# An antibody Fv against the PH domain of AKT-2

This site asks a binder to cover nonpolar side chains that lie among charged ones, across a helix, a strand and neighboring loops. Burying such a surface is generally favorable only if the polar groups that lose water find other partners. The target is the PH domain of the serine/threonine-protein kinase AKT-2 from Caenorhabditis elegans.

Target sequence: DIVIESWLHKKGEHIRNWRPRYFILFRDGTLLGFRSKPKEDQPLPEPLNNFMIRDAATVCLDKPRPNMFIVRCLQWTTVIERTFYADSADFRQMWIEAIQAVSS

Starting Fv: VH: EVQLQQSGAELVRPGASVKLSCTTSGFILDIKVMHWVKQRPEQGLEWIGRLLPFNGDAKYDPKFQGKATITVDTSSNTAYLHLSSLTSEDTAVYYCDGVADNPRFLYWGPGTSVTVSS VL: DIVMTQSPSSLTVTTGEKVTMTCKSSQSYDDLNGRPRYVTWYQQKPGQSPKLLIYWAFFRGSGVPDRFTGSGSGTDFTLSISGVQAEDLAVYYCQNKLGSTDTFGAGTKLELK

Here is the predicted structure of the unmutated complex.
């Protein structure tokens, strides 16, 4: 069920600071964010972030931080935009591809 | 429909260098990841490296470090594979492949045959 | 580095049969800074370039028939063909696109009786 999981930094919605989160993307488009990496042989803890990825568009950026990407989802009449950066260009690219794979 | 075109066959001497090209029919920036792959006669596929056209970043399999250099020219929508210090072990077909924005679209070029002979 | 061990090396079947082939990863995903299922399956017919079948272990590429199914669990990834057809004569490769090197499996050759 899991497509990709790794650490990302997510830009906060209100304070607009960068927050480290361990994200897990499922095949059905569910994207969960956690404060720490969940242990494999234990039930998943309560997530800090719970997003549904559908009909997503992605944008790559290298400023103001390297390996940034933006995920834009259209939900009814509203575009929801979420901003991340990954630890490497390879992980950014993998996340973008995985998000596009589940959103179609 | 995106198509990848590759340069023609090369017959070269040992010690020489060769520069192979891979040109997209659309914009190369619409290709999110481009890979170069080697296939020796009657053998399997070997990954050489990949290019991110967005920023020109390239990464290589360690055994091709120093042998291969991957570059892109966005104005001509062309990616290049430069192979140096050629030996008979470099005789192969070289493919480019490209992953579009939606990864359900992955395109392979037709391959370029390189023959290294004395 | 991750080694992808592909098995079997060849299969001989008749049309209409179900075929299953595997790719096994040499490393646990716990040893990486993340656990992507970035395994791709390709079909290469004689004299042709490879063609995408399955990406991200699970998803069919554009135009790929429903008889091709990808799956994966832990270090084991599987390509299945339900109801093999004559045009499926090819070598099938898996590739892991994670780590410092991307690695192809050695291939599974599908032959028809």
């Amino acid at each position: 069920d899991i497509v990709i999981e790794s650490w990302l930094h997510k830009k906060g919605e209100h304070i607009r600071n960068w927050r480290p989160r361990y994200f897990i993307l499922f095949r059905d488009g569910t994207l969960l964010g956690f404060r720490s990496k969940p242990k494999e042989d234990q039930p998943l803890p309560e997530p800090l972030n719970n997003f549904m990825i559908r009909d997503a568009a992605t944008v790559c950026l290298d400023k103001p931080r390297p390996n940034m990407f933006i995920v834009r989802c259209l939900q009814w009449t509203t575009v929801i935009e979420r901003t991340f950066y990954a630890d490497s260009a390879d992980f950014r690219q993998m996340w973008i591809e995985a998000i596009q794979a589940v959103s179609s | 429909e995106v198509q990848l075109q590759q340069s023609g066959a090369e017959l070269v001497r040992p010690g020489a260098s060769v520069k192979l090209s891979c040109t997209t029919s659309g914009f190369i920036l619409d290709i999110k990841v481009m890979h170069w792959v080697k296939q020796r006669p009657e053998q399997g596929l070997e990954w050489i490296g990949r290019l991110l056209p967005f920023n020109g970043d390239a990464k290589y399999d360690p055994k091709f470090q120093g042998k291969a250099t991957i570059t892109v020219d966005t104005s001509s929508n062309t990616a290049y594979l430069h192979l140096s210090s050629l030996t008979s072990e470099d005789t192969a077909v070289y493919y480019c492949d490209g992953v579009a924005d939606n990864p359900r679209f992955l395109y392979w070029g037709p391959g370029t045959s390189v023959t290294v002979s004395s | 580095d991750i080694v992808m061990t592909q098995s079997p090396s060849s299969l001989t079947v008749t049309t209409g049969e179900k075929v299953t082939m595997t790719c096994k990863s040499s490393q646990s995903y716990d040893d990486l800074n993340g656990r992507p299922r970035y395994v791709t399956w390709y079909q290469q017919k004689p004299g042709q370039s490879p063609k995408l079948l399955i990406y991200w272990a699970f998803f069919r590429g554009s135009g790929v028939p429903d008889r091709f199914t990808g799956s994966g669990s832990g270090t084991d990834f599987t390509l299945s063909i339900s109801g093999v057809q004559a045009e499926d004569l090819a070598v099938y490769y898996c590739q892991n696109k994670l780590g410092s090197t991307d690695t192809f499996g050695a291939g599974t050759k599908l032959e028809l009786k």

Every structure and outcome here is a computed prediction, with no laboratory measurement behind it. Residues are numbered sequentially along each chain, without an antibody numbering scheme. Each step makes its replacements in the template, meaning the best design so far, and is judged against it.

## CDR-L1 and CDR-H3 along the helix

In step 1, the binder carrying light-chain P36V is predicted to outperform the template in binding the target. The CDR-L1 proline lies against target I4, F91 and M94. Valine keeps I4 and F91 but gives up M94, and heavy-chain F54 leaves target R92. These contacts do not explain the gain, though removing the proline ring may let the loop settle more comfortably. The valine is carried forward.

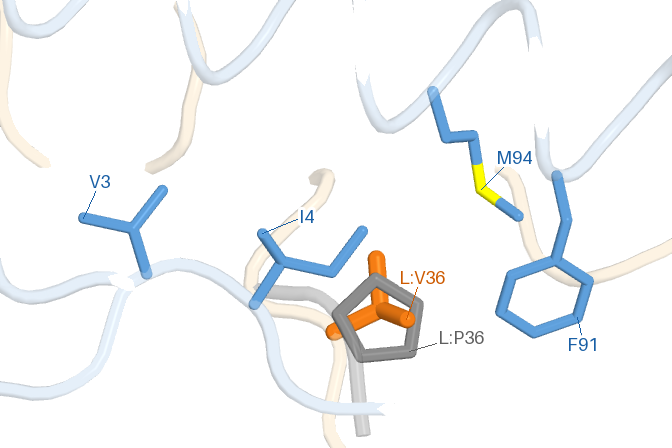
Light-chain P36V near target V3, I4, F91 and M94, with the old side chain gray, the new one orange and target residues blue. The close-ups each come from a single predicted structure, whose polar contacts are dashed; the discussion ignores those that don't recur across predictions.

With heavy-chain P103S and light-chain V36E in place in step 2, the target is engaged about as well as by the template, in the prediction. The CDR-H3 proline rests on target E97, Q100 and A101, whereas serine only grazes Q100, A101 and S104. The glutamate finds no lasting partner, and CDR-L1 loses its backbone hydrogen bonds to target V3 and E5. New bonds from heavy-chain K32 and D101 to target T58 may compensate. Neither replacement is kept.

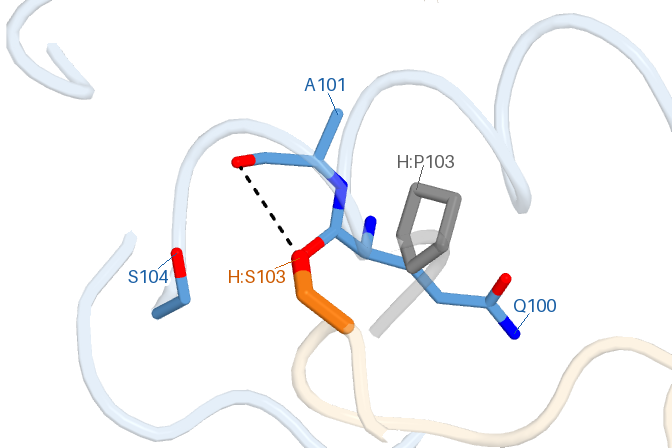
Heavy-chain P103S near target Q100, A101 and S104, with the old binder laid onto the new pose.

Where light-chain Y38L is made, in step 3, predicted affinity slips. This CDR-L1 tyrosine contacts target M94 and E97 and hydrogen-bonds to the latter. Leucine, shorter and without a donor, reaches only M94, so the cost probably comes from letting go of the glutamate. Tyrosine stays.

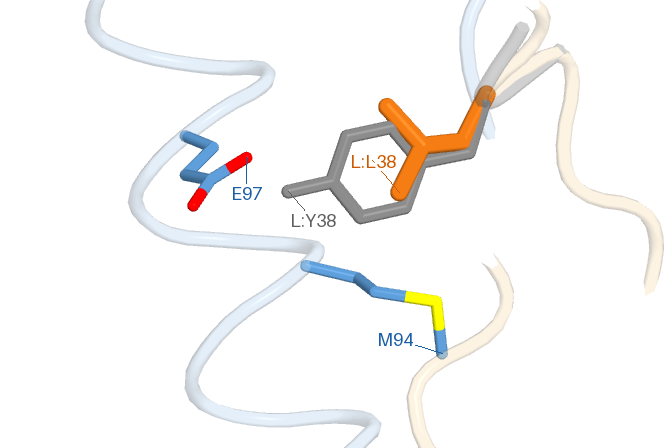
Light-chain Y38L beside target M94 and E97.

## CDR-H2 and CDR-L1 at the start of the helix

Step 4 brings heavy-chain L52Y, which is predicted to bind more tightly than the template. Leucine in CDR-H2 only brushes target A89 and Q93. Tyrosine settles against both and adds a hydrogen bond to target D90. The larger ring plausibly fills space that leucine leaves open, although this step alone cannot separate ring from hydroxyl. The tyrosine joins the template.

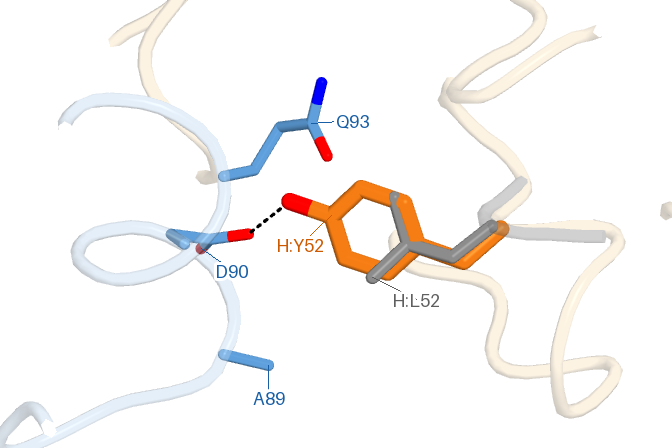
Heavy-chain L52Y beside target A89, D90 and Q93.

In step 5, the modelled interaction of the light-chain L32T variant keeps roughly the strength of the template. Leucine in CDR-L1 leans on target F91, while the smaller threonine merely skims target W7. Light-chain N33 takes over the contact with F91, which may explain why little changes. The template keeps leucine.

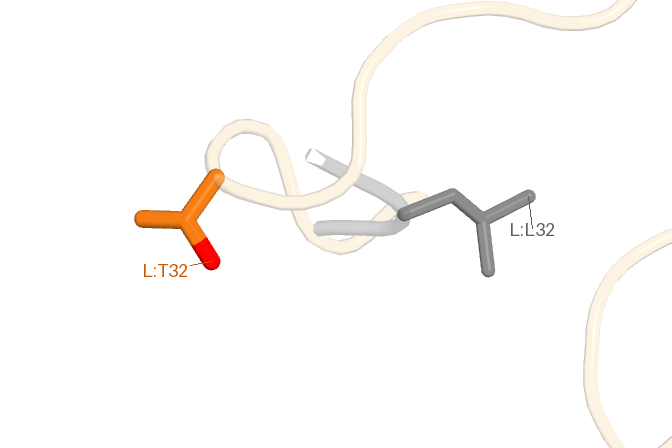
Light-chain L32T, with the old binder laid onto the new pose and no target residue close enough to draw.

## CDR-L2 and its framework neighbor at the far end of the helix

The binder carrying light-chain Y55R, in step 6, is predicted to roughly match the template. Either side chain at this framework position contacts target A101, suggesting that arginine's aliphatic stem can stand in for the ring. Elsewhere, heavy-chain P103 loses its hold on the helix, while heavy-chain K32, V33 and F54 pick up target T58, Q93 and L61, respectively. The replacement is not kept.

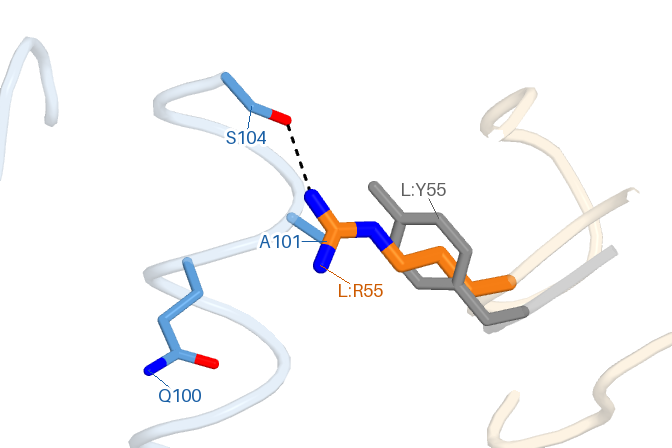
Light-chain Y55R near target Q100, A101 and S104.

With light-chain F59Y in place in step 7, the target is expected to be engaged less well than by the template. The CDR-L2 phenylalanine nestles among target V3, R27, A101 and V102, and tyrosine retains only A101. Light-chain F58 also loses target D1, and added heavy-chain contacts do not make up the difference. A hydroxyl probably fits poorly among these largely nonpolar groups. Phenylalanine stays.

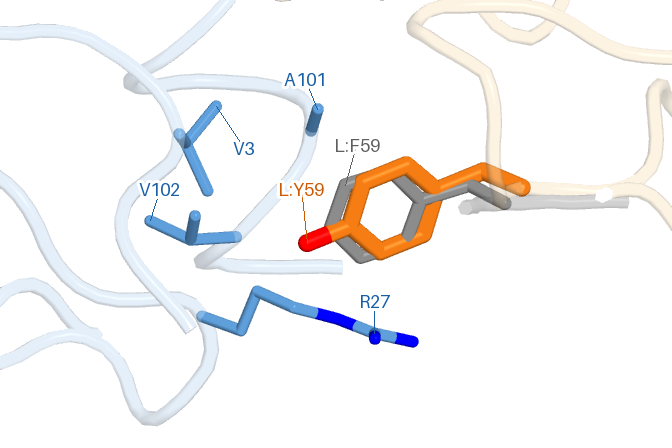
Light-chain F59Y among target V3, R27, A101 and V102.

## The helix start and the target's N-terminal strand

Where heavy-chain R50T and light-chain L32F are made together, in step 8, predicted affinity falls steeply. The CDR-H2 arginine forms a salt bridge with target D90, whereas the short, neutral threonine has no stable contact. Phenylalanine gives up leucine's contact with target F91 and only grazes W7. Light-chain W56 also loses its hydrogen bond to target E97. The missing salt bridge is a likely cause, but neither replacement is tested alone, and both are dropped.

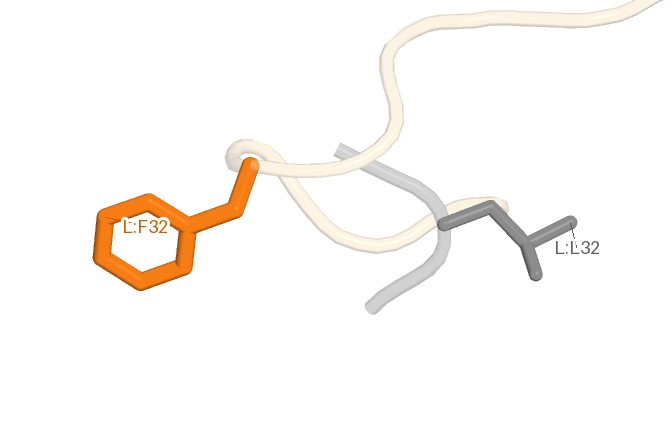
Light-chain L32F, with the old binder laid onto the new pose and no target residue near enough to show.

Step 9 pairs light-chain G34S with light-chain F58W, and the prediction is tighter binding than the template's. In CDR-L1, glycine's faint contacts with target E5, S6 and Y22 give way to serine resting on F91. In CDR-L2, tryptophan keeps phenylalanine's contacts with target D1 and R27 and extends over I2 and V3, as suits its broader ring. Hydrogen bonds also appear from heavy-chain N55 to target D62 and from the light-chain L32 backbone to target K37. Either replacement or both could be responsible, and both are carried forward.

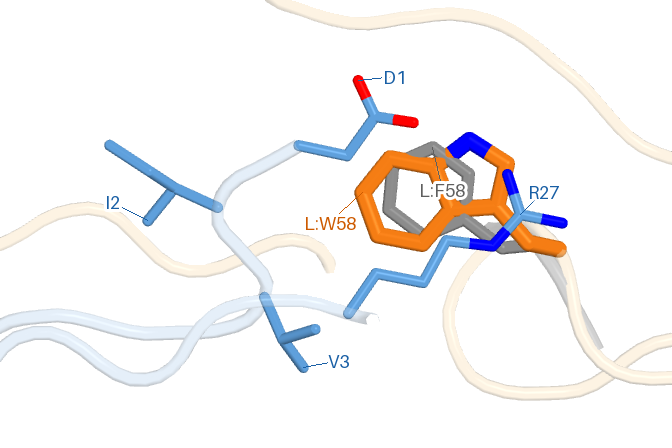
Light-chain F58W beside target D1, I2, V3 and R27.

## The tip of CDR-L1

In step 10, the computed interaction of the variant with light-chain D30I and N33D stays about as strong as the template's. Isoleucine reaches target F91 and M94, where the original aspartate has no steady partner, and light-chain position 33 contacts target W7 either way. However, light-chain V36 loses F91, light-chain R35 loses target I2, and heavy-chain N55 loses its bond to target D62. Gains and losses appear to cancel, and the template is unchanged.

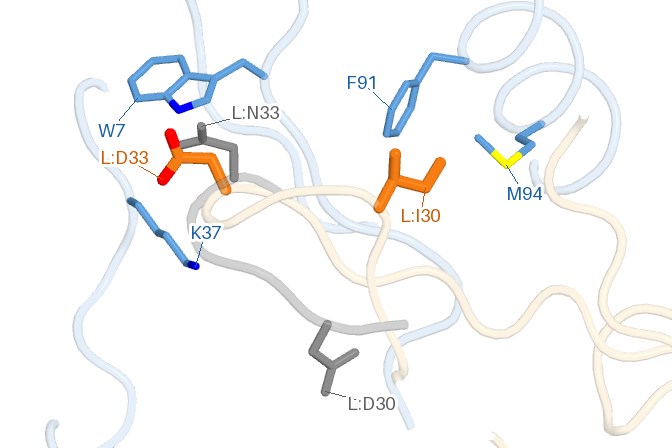
Light-chain N33D and D30I near target W7, K37, F91 and M94.

The binder carrying light-chain L32R, in step 11, is predicted to bind about as well as the template. Both residues hydrogen-bond to target K37 through the binder's backbone, so the side chain probably matters little in this template. Leucine remains.

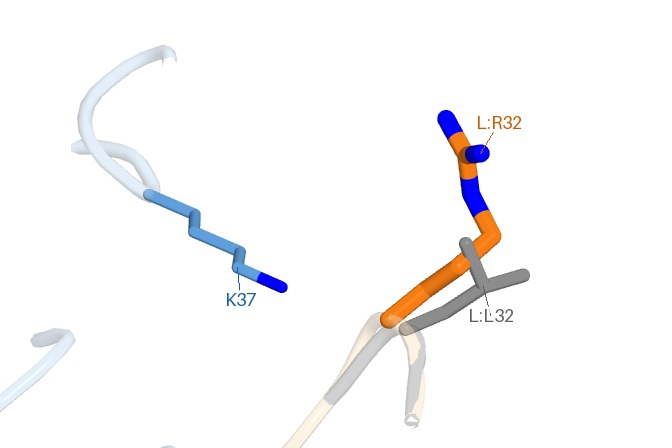
Light-chain L32R beside target K37.

## CDR-L2 and CDR-H3 around target R27 and A101

With light-chain F59H in place in step 12, modelled engagement of the target is worse than the template's. Phenylalanine now contacts target R27 and A101, and histidine holds only A101. Light-chain W58 also loses target I2, and light-chain L98 loses target M94. Together with the tyrosine result, this suggests that the position disfavors a more polar ring, whether larger or smaller. Phenylalanine is retained.

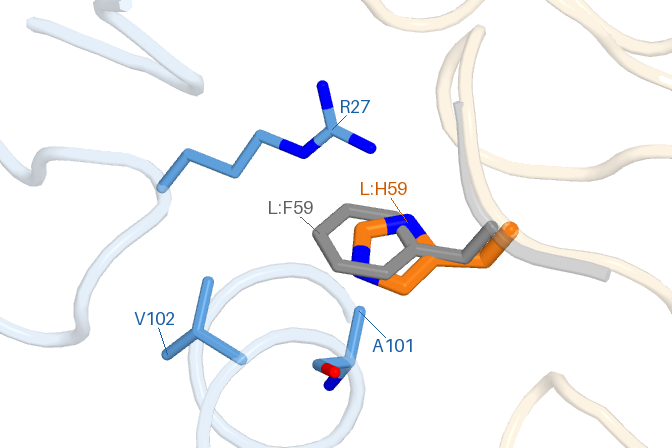
Light-chain F59H near target R27, A101 and V102.

Where heavy-chain P103I and light-chain W58Y are made, in step 13, computed affinity drops sharply. Isoleucine preserves proline's contacts with target E97, Q100 and A101. Tyrosine stays against target R27 and gains a backbone hydrogen bond there, but uncovers D1, I2 and V3. The bond from light-chain W56 to target E97 disappears too. Reduced cover of the N-terminus is a plausible cause, though losing proline's rigidity may contribute. Neither replacement is kept.

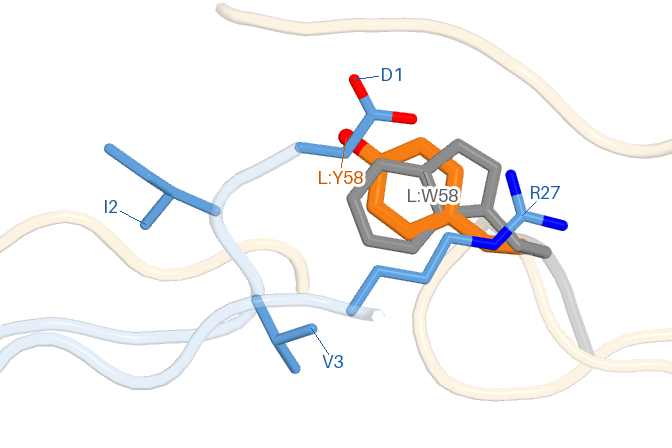
Light-chain W58Y beside target D1, I2, V3 and R27.

## The helix face and the strand edge

Step 14 combines heavy-chain Y52F with light-chain R37N, and predicted binding is probably indistinguishable from the template's. Phenylalanine still lies against target A89 and Q93 but cannot hydrogen-bond to D90. Asparagine in CDR-L1 keeps the backbone pairing with target V3 and trades side-chain contact there for a bond to the backbone of I2. The ring therefore seems to be what matters at heavy-chain position 52, unless the asparagine masks a loss. The template stands.

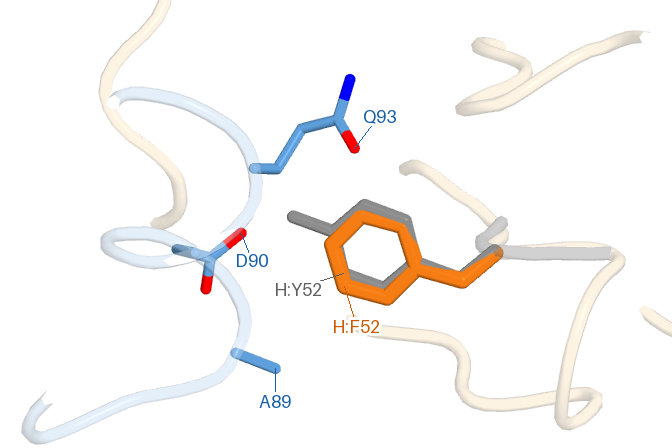
Heavy-chain Y52F beside target A89, D90 and Q93.

In step 15, the predicted interaction of the variant with heavy-chain P103F and light-chain S34Y loses strength against the template. Phenylalanine keeps target E97 but misses Q100 and A101, while tyrosine keeps target F91 and adds S6. Light-chain R35 loses target I2, and light-chain W56 again loses its bond to E97. One or both bulky rings may shift the loops out of position. Both are dropped.

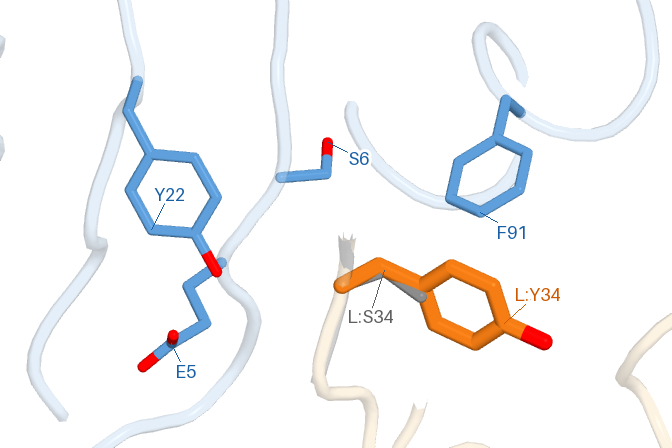
Light-chain S34Y near target E5, S6, Y22 and F91.

The binder carrying heavy-chain K32R and light-chain Y38W, in step 16, is predicted to roughly match the template. Lysine in CDR-H1 only skims target Q93, whereas arginine hydrogen-bonds to target T58. Tryptophan preserves tyrosine's contacts with target M94 and E97, including the hydrogen bond, and adds Q93. Unlike leucine, it offers both a ring and a donor, which probably explains why it is tolerated. Neither replacement is adopted.

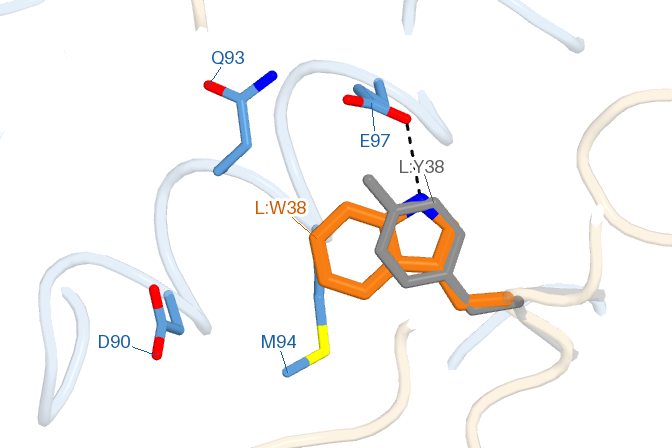
Light-chain Y38W near target D90, Q93, M94 and E97.

## The whole interface

The best design is the template from step 9, which carries heavy-chain L52Y and light-chain G34S, P36V and F58W. It is predicted to bind far better than the starting Fv, and its interface is modelled with confidence.

Final Fv: VH: EVQLQQSGAELVRPGASVKLSCTTSGFILDIKVMHWVKQRPEQGLEWIGRLYPFNGDAKYDPKFQGKATITVDTSSNTAYLHLSSLTSEDTAVYYCDGVADNPRFLYWGPGTSVTVSS VL: DIVMTQSPSSLTVTTGEKVTMTCKSSQSYDDLNSRVRYVTWYQQKPGQSPKLLIYWAWFRGSGVPDRFTGSGSGTDFTLSISGVQAEDLAVYYCQNKLGSTDTFGAGTKLELK

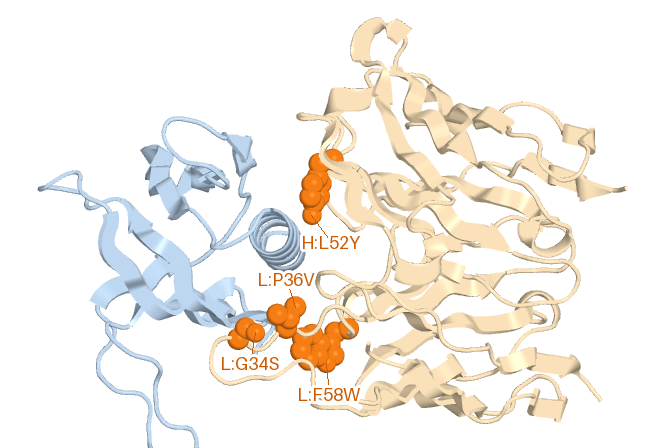
The final complex, with the target pale blue, the binder pale orange and the side chains that differ from the start as orange spheres.

The predictions favor a binder that partners the helix's acidic residues. Target D90 takes positive charges from heavy-chain R50 and K59. Target E97 takes aromatic hydrogen-bond donors: light-chain W56, and tyrosine or tryptophan at light-chain position 38. Every variant that loses the W56 bond fares worse, although that residue is never itself replaced.

Around these polar contacts, the predictions favor an aromatic ring at heavy-chain position 52, a broad tryptophan at light-chain position 58 and a nonpolar phenylalanine at light-chain position 59. In CDR-L1, they prefer valine to proline at position 36, while serine at 34 is supported only in company with the tryptophan. Light-chain R35 and R37 pair with the target strand through their backbones, and R35 also forms salt bridges with target E5 and E40.

The predictions argue against polar rings at light-chain position 59 and a short aliphatic residue at light-chain position 38. Less certainly, because the evidence comes from paired replacements, they discourage removing heavy-chain R50, shrinking light-chain W58, or adding bulk at heavy-chain position 103 or light-chain position 34. New contacts with target T58, or further replacements at light-chain positions 30, 32 and 33, bring no predicted gain in the combinations tried.